The starting design was a 126-residue nanobody (VHH) modelled against a mostly helical patch of a bacterial DUF7768 domain-containing protein. All structures and outcomes here were predicted, not measured, so real binding may differ.

Target: MRKKVFICSPFRGDMEGNVRKAAAYSRMAVEEGHLPIAPHLLFPQFLNEGIEEERRLGIAMGMELLKGCDEVWVFGEATEGMAAEIAYATEQGKEIIFK

Starting nanobody: EVQLVESGGGLVQPGGSLRLSCAASGRTYRIVIMAWYRQAPGKGRELVAGIVFEGYTYYADSVKGRFTISRDNAKNTLYLQMNSLRPEDTAVYYCAARAVDRTVKVITVESLVRYWGQGTLVTVSS

The predicted pose of the binder on its target:
């Protein structure tokens, strides 16, 4: 079974640029033989970041996915959302790799 | 720098309820997670429930459906509502927080410092 790797990277701000970077980071995980999990590439397809309820739902579903991952890979300078993901991963005993 | 003060512990009969409170204070840190842990005599400290900033809550399997964690952001207070209490819930309950210093530019596991309260005893006994 492939190791599941949560891709922890910036999203808000330059969303278009951050999505391109997240795709590149996900590709990096694939090249190392892993299964990347990148909620910020997936959830915007059907959730509206501008609706607070949907933003909170995306955060919750992202944390559920993180709990199911083997590792967390952190890219770039941590935003407040990324800090929450790193802290939660630490509480869940996940291996955290800073790239 | 983050100070956590628990209250609300006590003696309660099986099947009863109790509400724990944890007041958080500090001015140079941003709190990212707050959680309740417990430690029974002779055992390690174990997670009970946690809350990530404003929304996401998580629970140990042993307390799901019986305990509810919540936070009052205006009062900067964490709560644990404990219902249907059992003798095995007897423990010292600790409030915990993970926080980052506002001056930290690069977040690592080490920069997300964990803080503990002093604990409040909950005894569930006939």
């Amino acid at each position: 079974m492939r190791k599941k790797v949560f891709i922890c990277s910036p999203f808000r701000g330059d969303m278009e640029g951050n999505v391109r970077k997240a795709a590149a980071y996900s590709r990096m995980a694939v090249e190392e033989g892993h299964l990347p999990i990148a909620p910020h590439l997936l959830f915007p397809q059907f959730l509206n970041e501008g609706i607070e309820e949907e933003r909170r739902l995306g955060i919750a579903m992202g944390m559920e996915l993180l709990k199911g991952c083997d590792e967390v890979w952190v890219f770039g300078e941590a935003t407040e959302g990324m800090a929450a993901e790193i802290a939660y991963a630490t509480e869940q005993g996940k291996e955290i790799i800073f790239k | 720098e983050v100070q956590l003060v628990e209250s609300g512990g006590g003696l309660v009969q099986p099947g009863g309820s109790l509400r724990l409170s944890c007041a958080a204070s500090g001015r140079t840190y941003r709190i990212v997670i707050m959680a309740w842990y417990r430690q029974a005599p002779g055992k390690g400290r174990e997670l009970v429930a946690g809350i990530v900033f404003e929304g996401y809550t998580y629970y140990a399997d042993s307390v799901k459906g019986r305990f509810t964690i919540s936070r009052d952001n205006a009062k900067n207070t964490l709560y644990l509502q404990m219902n249907s209490l059992r003798p095995e819930d007897t423990a010292v309950y600790y409030c915990a927080a993970r926080a980052v210093d506002r001056t930290v530019k690069v977040i690592t596991v080490e920069s997300l410092v964990r803080y503990w309260g002093q604990g409040t005893l909950v005894t569930v006994s006939s």

Numbering is sequential along each chain, with no antibody scheme applied. In CDR1, V32 and I33 covered target A84, A87 and Y88, while R30 formed a salt bridge with target E80. CDR2 gathered V52, Y56 and Y58 around target Y88. Framework Y37 and CDR3 R98 made polar contacts with target E91, and I107, V109 and L112, also in CDR3, lay on a hydrophobic surface that included target A78, I86 and I96.

Round 1 tried V32L, and the model predicted that the nanobody would bind about equally well. The longer side chain kept target A87 and traded A84 for A83, exchanging one small hydrophobic neighbour for another. The starting design remained the baseline, meaning the best design so far and the one on which the next substitution was made.

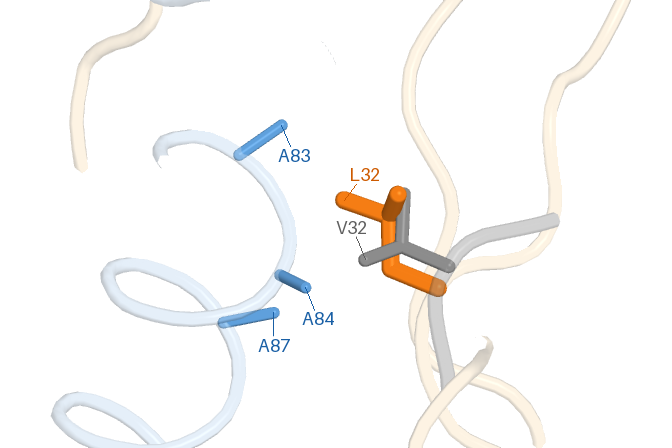
V32L beside target A83, A84 and A87, with the old side chain in gray, the new one in orange and target residues in blue. Each close-up shows one of several predicted models, with close polar atoms joined by dashes; some don't hold up in repeat predictions, and the text doesn't count them.

With E54N included in round 2, the nanobody was expected to outbind the baseline. This CDR2 glutamate had only grazed target R56, whereas asparagine sat lightly against target I59, M63 and A84. A shorter, uncharged side chain may be easier to accommodate beside that nonpolar surface. Binder R30 lost its packing on target E80, as did binder V52 on target Y88, but E54N was carried forward.

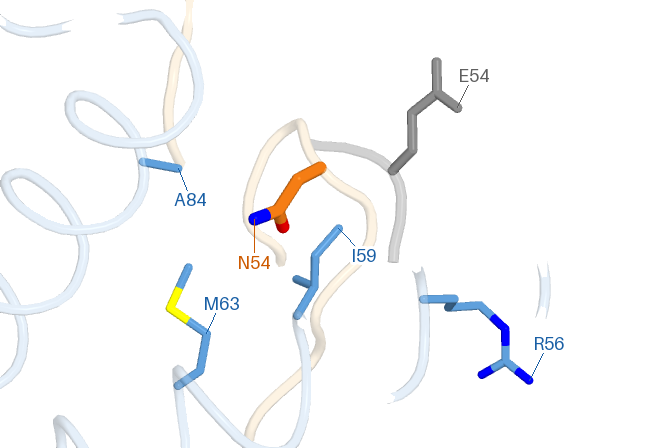
E54N with target R56, I59, M63 and A84.

When R98Y was introduced in round 3, predicted binding was greatly weakened. The CDR3 arginine had rested against target E91 and formed a salt bridge with it, which a neutral tyrosine cannot do. Losing that charge pair is a plausible cause, although the variant could not be placed reliably on the target. R98 stayed.

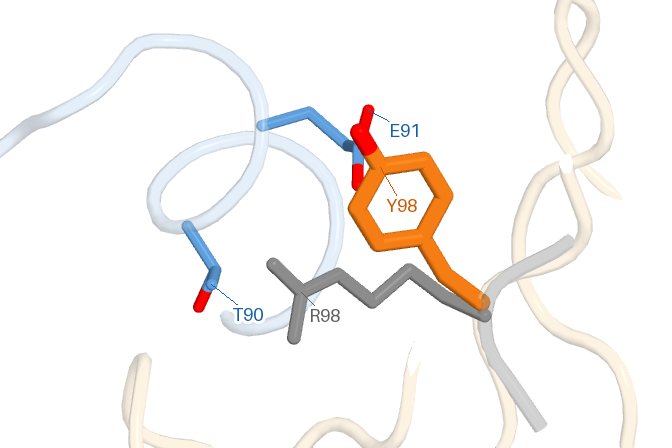
R98Y laid onto the earlier design's pose, near target T90 and E91.

With Y58N, round 4 ranked far below the baseline in predicted binding. The CDR2 tyrosine had packed against target Y88, and asparagine hardly reached it. A small amide probably could not replace the broad surface of an aromatic ring, and the tyrosine was kept.

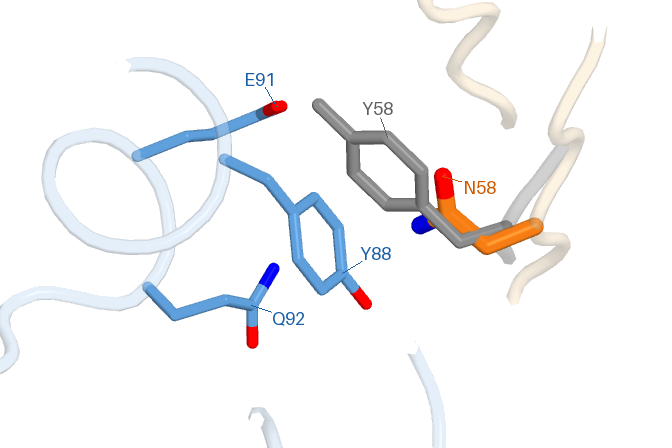
Y58N with target Y88, E91 and Q92.

Round 5 made F53I/V106T, and the nanobody was predicted to bind much better. In CDR2, F53 had pressed on target E80 and A84, which isoleucine only brushed. Meanwhile, binder V52 gained packing on target M63 and Y88, and binder N54 on target A84. Removing the bulky ring may have let the loop settle. CDR3 position 106 had no lasting target contact before or after, but neither substitution was tested alone, so the credit belongs to the pair. Both joined E54N in the baseline.

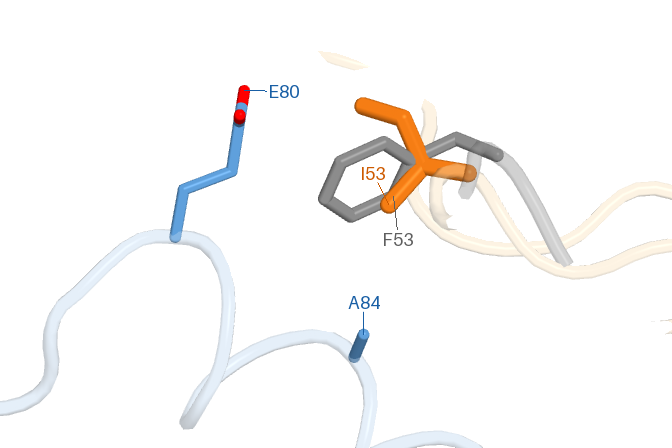
F53I beside target E80 and A84.

Carrying R30G/V109L, the round 6 variant was expected to underperform the baseline. Glycine removed the faint CDR1 contact with target E80, while leucine sat on target I96 as valine had. Binder R102 picked up a salt bridge with target E80, and binder N54 lost its packing on target A84. A more flexible CDR1 or extra bulk in CDR3 could have been responsible, and neither substitution was kept.

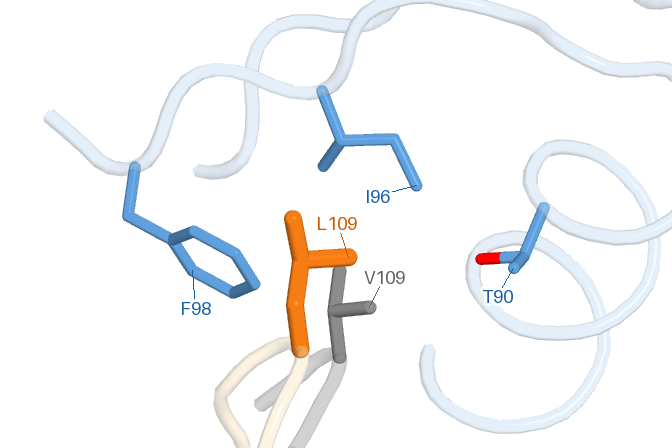
V109L with target T90, I96 and F98.

Introducing L112Y in round 7 sharply weakened the modelled binding. Tyrosine retained the leucine's contacts with target I86 and A87 and added a hydrogen bond to the backbone of target A83, but binder I107 lost its packing on that alanine. The larger ring may have crowded its CDR3 neighbour, at a cost the hydrogen bond could not repay. L112 stayed.

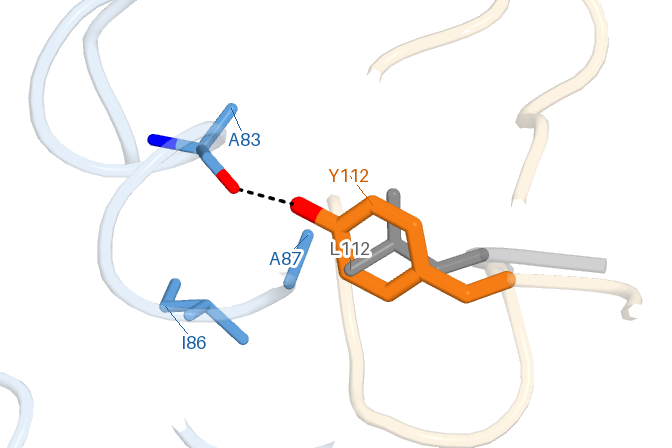
L112Y against target A83, I86 and A87.

Round 8 repeated Y58N on the updated baseline, and it again ranked as a far weaker predicted binder. Contact with target Y88 dwindled as before, and this time binder V52 also came off that ring, although binder I53 gained packing on target A84. Seeing the penalty in two backgrounds strengthened the case for the contact between the tyrosines, and Y58 was retained.

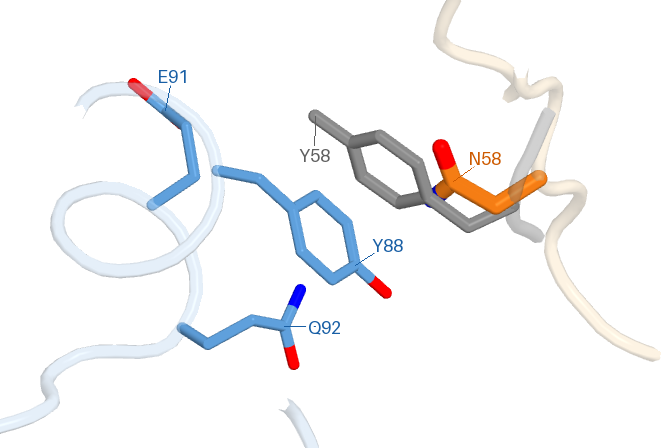
Y58N near target Y88, E91 and Q92.

With I107V made in round 9, the model had the nanobody binding about as well as before. Valine still covered target A78 and A83 and also met target I86, suggesting that either branched hydrophobic residue could serve this part of CDR3. The baseline kept isoleucine.

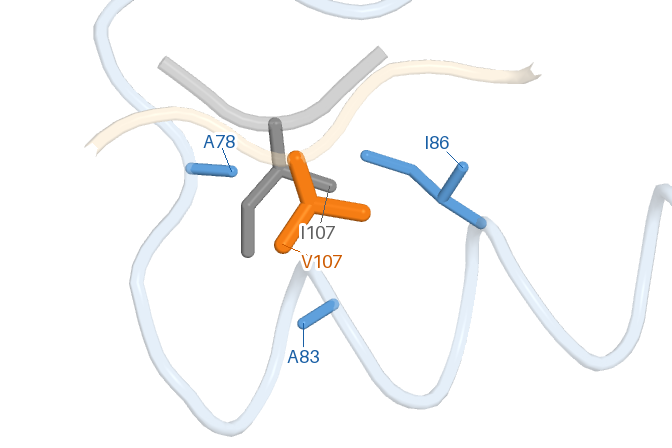
I107V with target A78, A83 and I86.

Once Y56A was included in round 10, the nanobody was expected to fall far short of the baseline. This CDR2 tyrosine had spanned target A60, M63 and Y88, linking two helical stretches of the site. The variant gave no trustworthy binding arrangement, so its contacts are unknown, but a methyl group presumably could not fill the space left by the ring. The substitution was dropped.

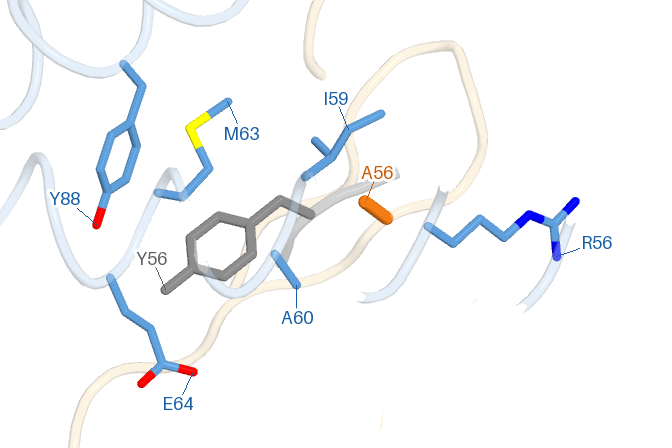
Y56A among target R56, I59, A60, M63, E64 and Y88.

When I53S went in for round 11, predicted binding was essentially unchanged. Isoleucine had only skimmed target E80 and A84, and serine kept a light touch on the alanine, while binder V52 lost its packing on target Y88. Position 53 apparently did not need a sizeable hydrophobic side chain, but with no clear gain I53 remained.

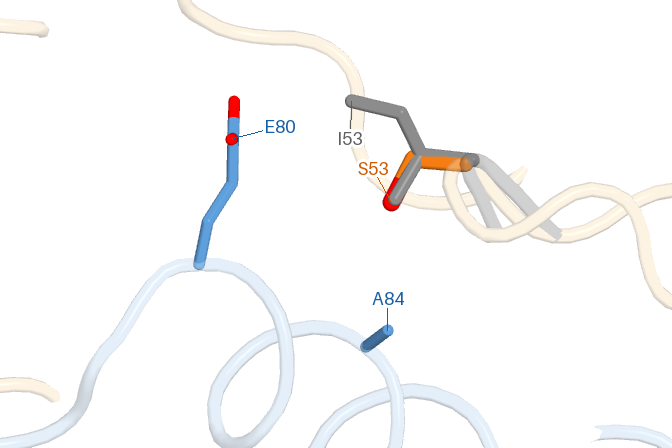
I53S beside target E80 and A84.

R114K, in round 12, ranked alongside the baseline in predicted binding. Lysine preserved the salt bridge from this CDR3 position to target E91, so either positively charged side chain seemed adequate. The arginine was left in place.

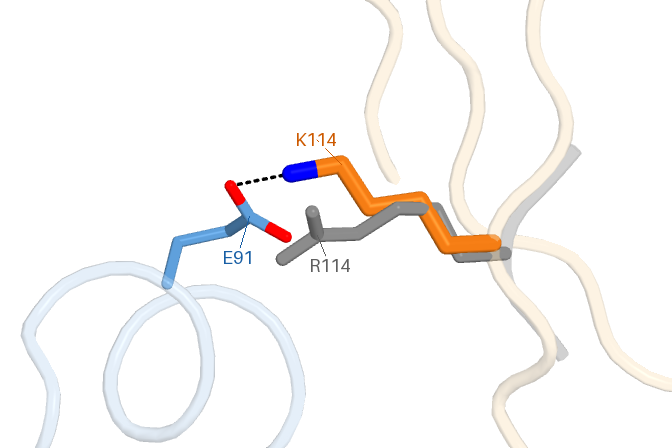
R114K with target E91.

Round 13 combined V32L/V109W, and the nanobody was predicted to bind worse. L32 again shifted from target A84 to A83 while holding A87. Tryptophan gave up the valine's contact with target I96 without finding a stable replacement, and binder L112 came away from target I86. That suggested a poor fit for the large ring in CDR3, though this round alone could not separate the substitutions. The pair was discarded.

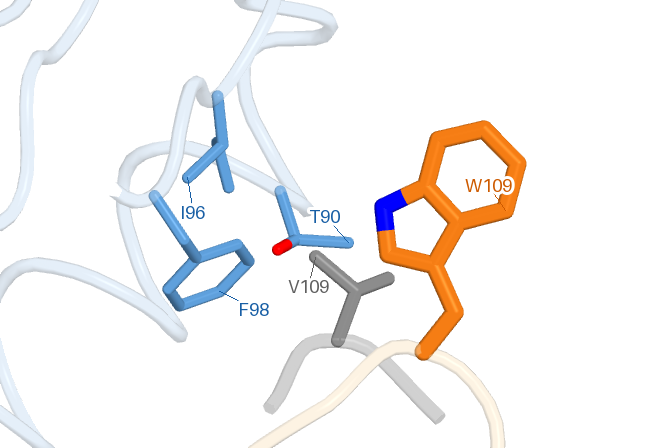
V109W near target T90, I96 and F98.

With N54Y included, round 14 was expected to underperform the baseline by a wide margin. Asparagine had packed on target I59 and A84, and tyrosine kept the former while hydrogen-bonding to target E80. Binder I53 also gained packing on target E80, and binder Y56 a hydrogen bond to target Y88. However, binder V32 lost target A87, and binder V52 lost target M63 and A84. The ring may have won its polar contacts by prying nearby hydrophobic ones apart. N54 stayed.

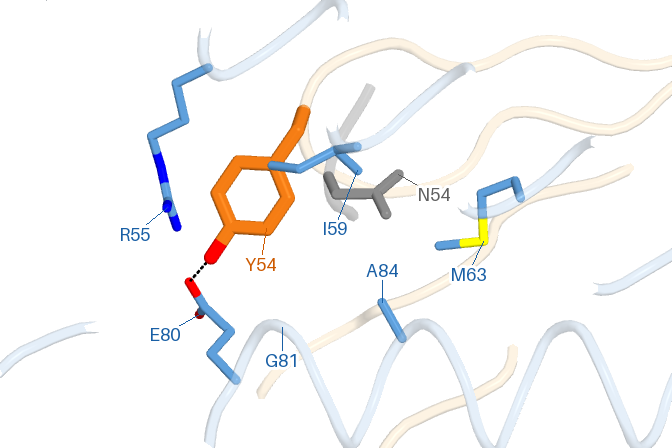
N54Y with target R55, I59, M63, E80, G81 and A84.

When V32L was introduced alone in round 15, predicted binding improved. Leucine once more lay on target A83 and A87 in place of A84 and A87. Binder I53 now packed on the vacated A84, while binder R98 lost its packing on target E91 but kept the salt bridge. The altered CDR2 may explain why a substitution that was neutral in round 1 helped here. The result also pointed to V109W as the liability in round 13, which had used the same baseline. V32L was carried forward.

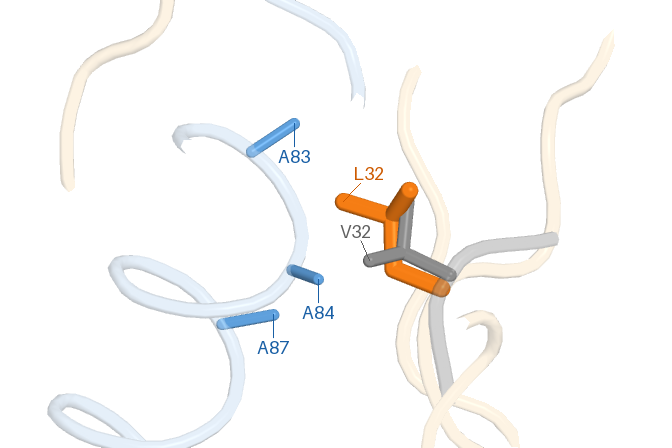
V32L against target A83, A84 and A87.

With R30I, round 16 ranked about level with the new baseline in modelled binding. The arginine was by now only brushing target E80 and A83, and isoleucine made no persistent contact, so there was probably little to lose. R30 was retained.

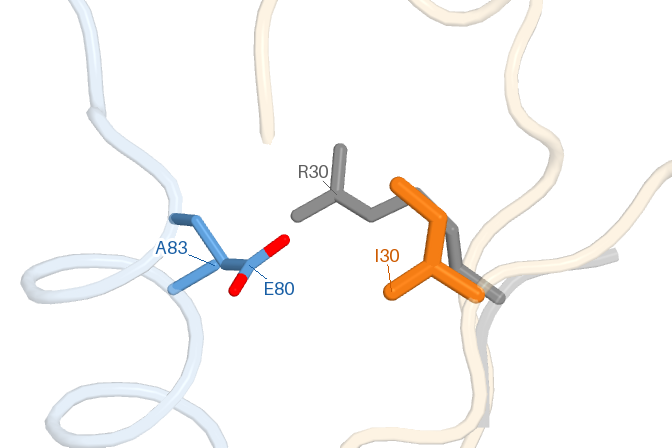
R30I near target E80 and A83.

Round 17 made R114K again, now with L32 present, and the nanobody was predicted to bind equally well. Lysine took over the arginine's salt bridge to target E91, just as it had earlier, and the baseline did not change.

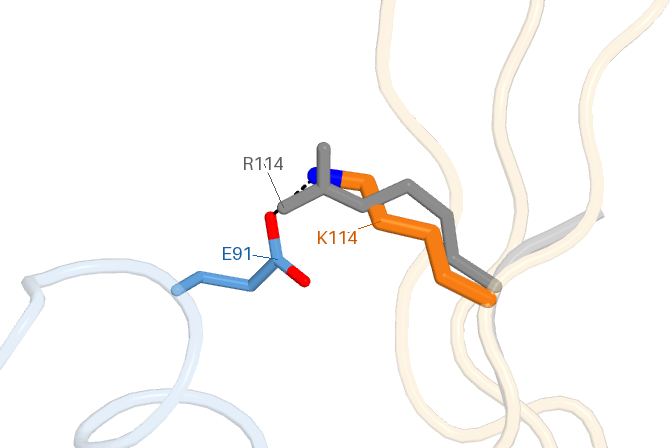
R114K beside target E91.

Carrying T108W, the round 18 variant was expected to bind far more weakly than the baseline. The CDR3 threonine had only just reached target F98, and the model found no dependable placement for the variant. A bulky ring between binder I107 and V109 might disturb the loop, but the contacts did not establish a cause. T108 stayed.

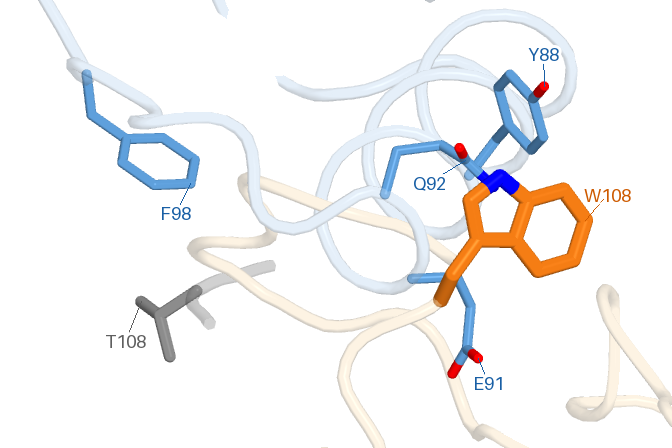
T108W laid onto the earlier design's pose, with target Y88, E91, Q92 and F98.

The best design overall was the one from round 15, carrying V32L/F53I/E54N/V106T. Its interface was modelled with confidence, and its predicted binding ranked far above that of the starting design.

Its sequence: EVQLVESGGGLVQPGGSLRLSCAASGRTYRILIMAWYRQAPGKGRELVAGIVINGYTYYADSVKGRFTISRDNAKNTLYLQMNSLRPEDTAVYYCAARAVDRTVKTITVESLVRYWGQGTLVTVSS

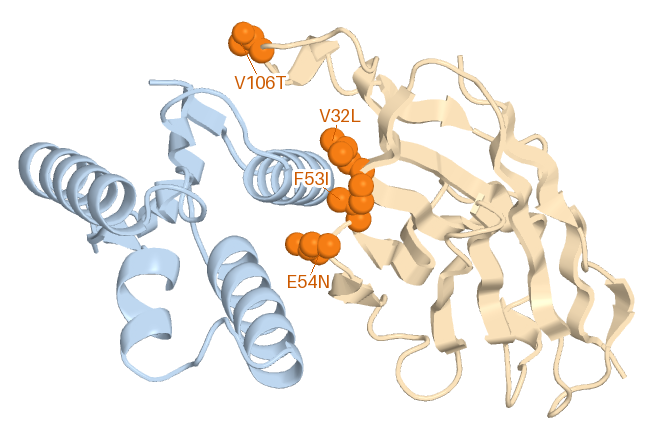
The whole final complex, with the target in pale blue, the binder in pale orange and the side chains changed by V32L/F53I/E54N/V106T as orange spheres.

For a binder to this target, the predictions favored aromatic side chains at binder positions 56 and 58, around target Y88, and an arginine at 98 facing target E91. That glutamate also took a hydrogen bond from binder Y37 and a salt bridge from position 114, where arginine or lysine served. The nonpolar surface around target A83, I86, A87 and I96 suited aliphatic binder residues: leucine at 32 in the later background, isoleucine or valine at 107, valine at 109 and leucine at 112. Compact, neutral asparagine did best at binder position 54, while 53 accepted isoleucine or serine and 30 tolerated losing its charge.

The predictions argued against shrinking binder Y56 or Y58 and against putting large aromatic rings at binder positions 54, 98, 108, 109 or 112. They also favored preserving the existing hydrophobic packing over adding a hydrogen bond at its expense.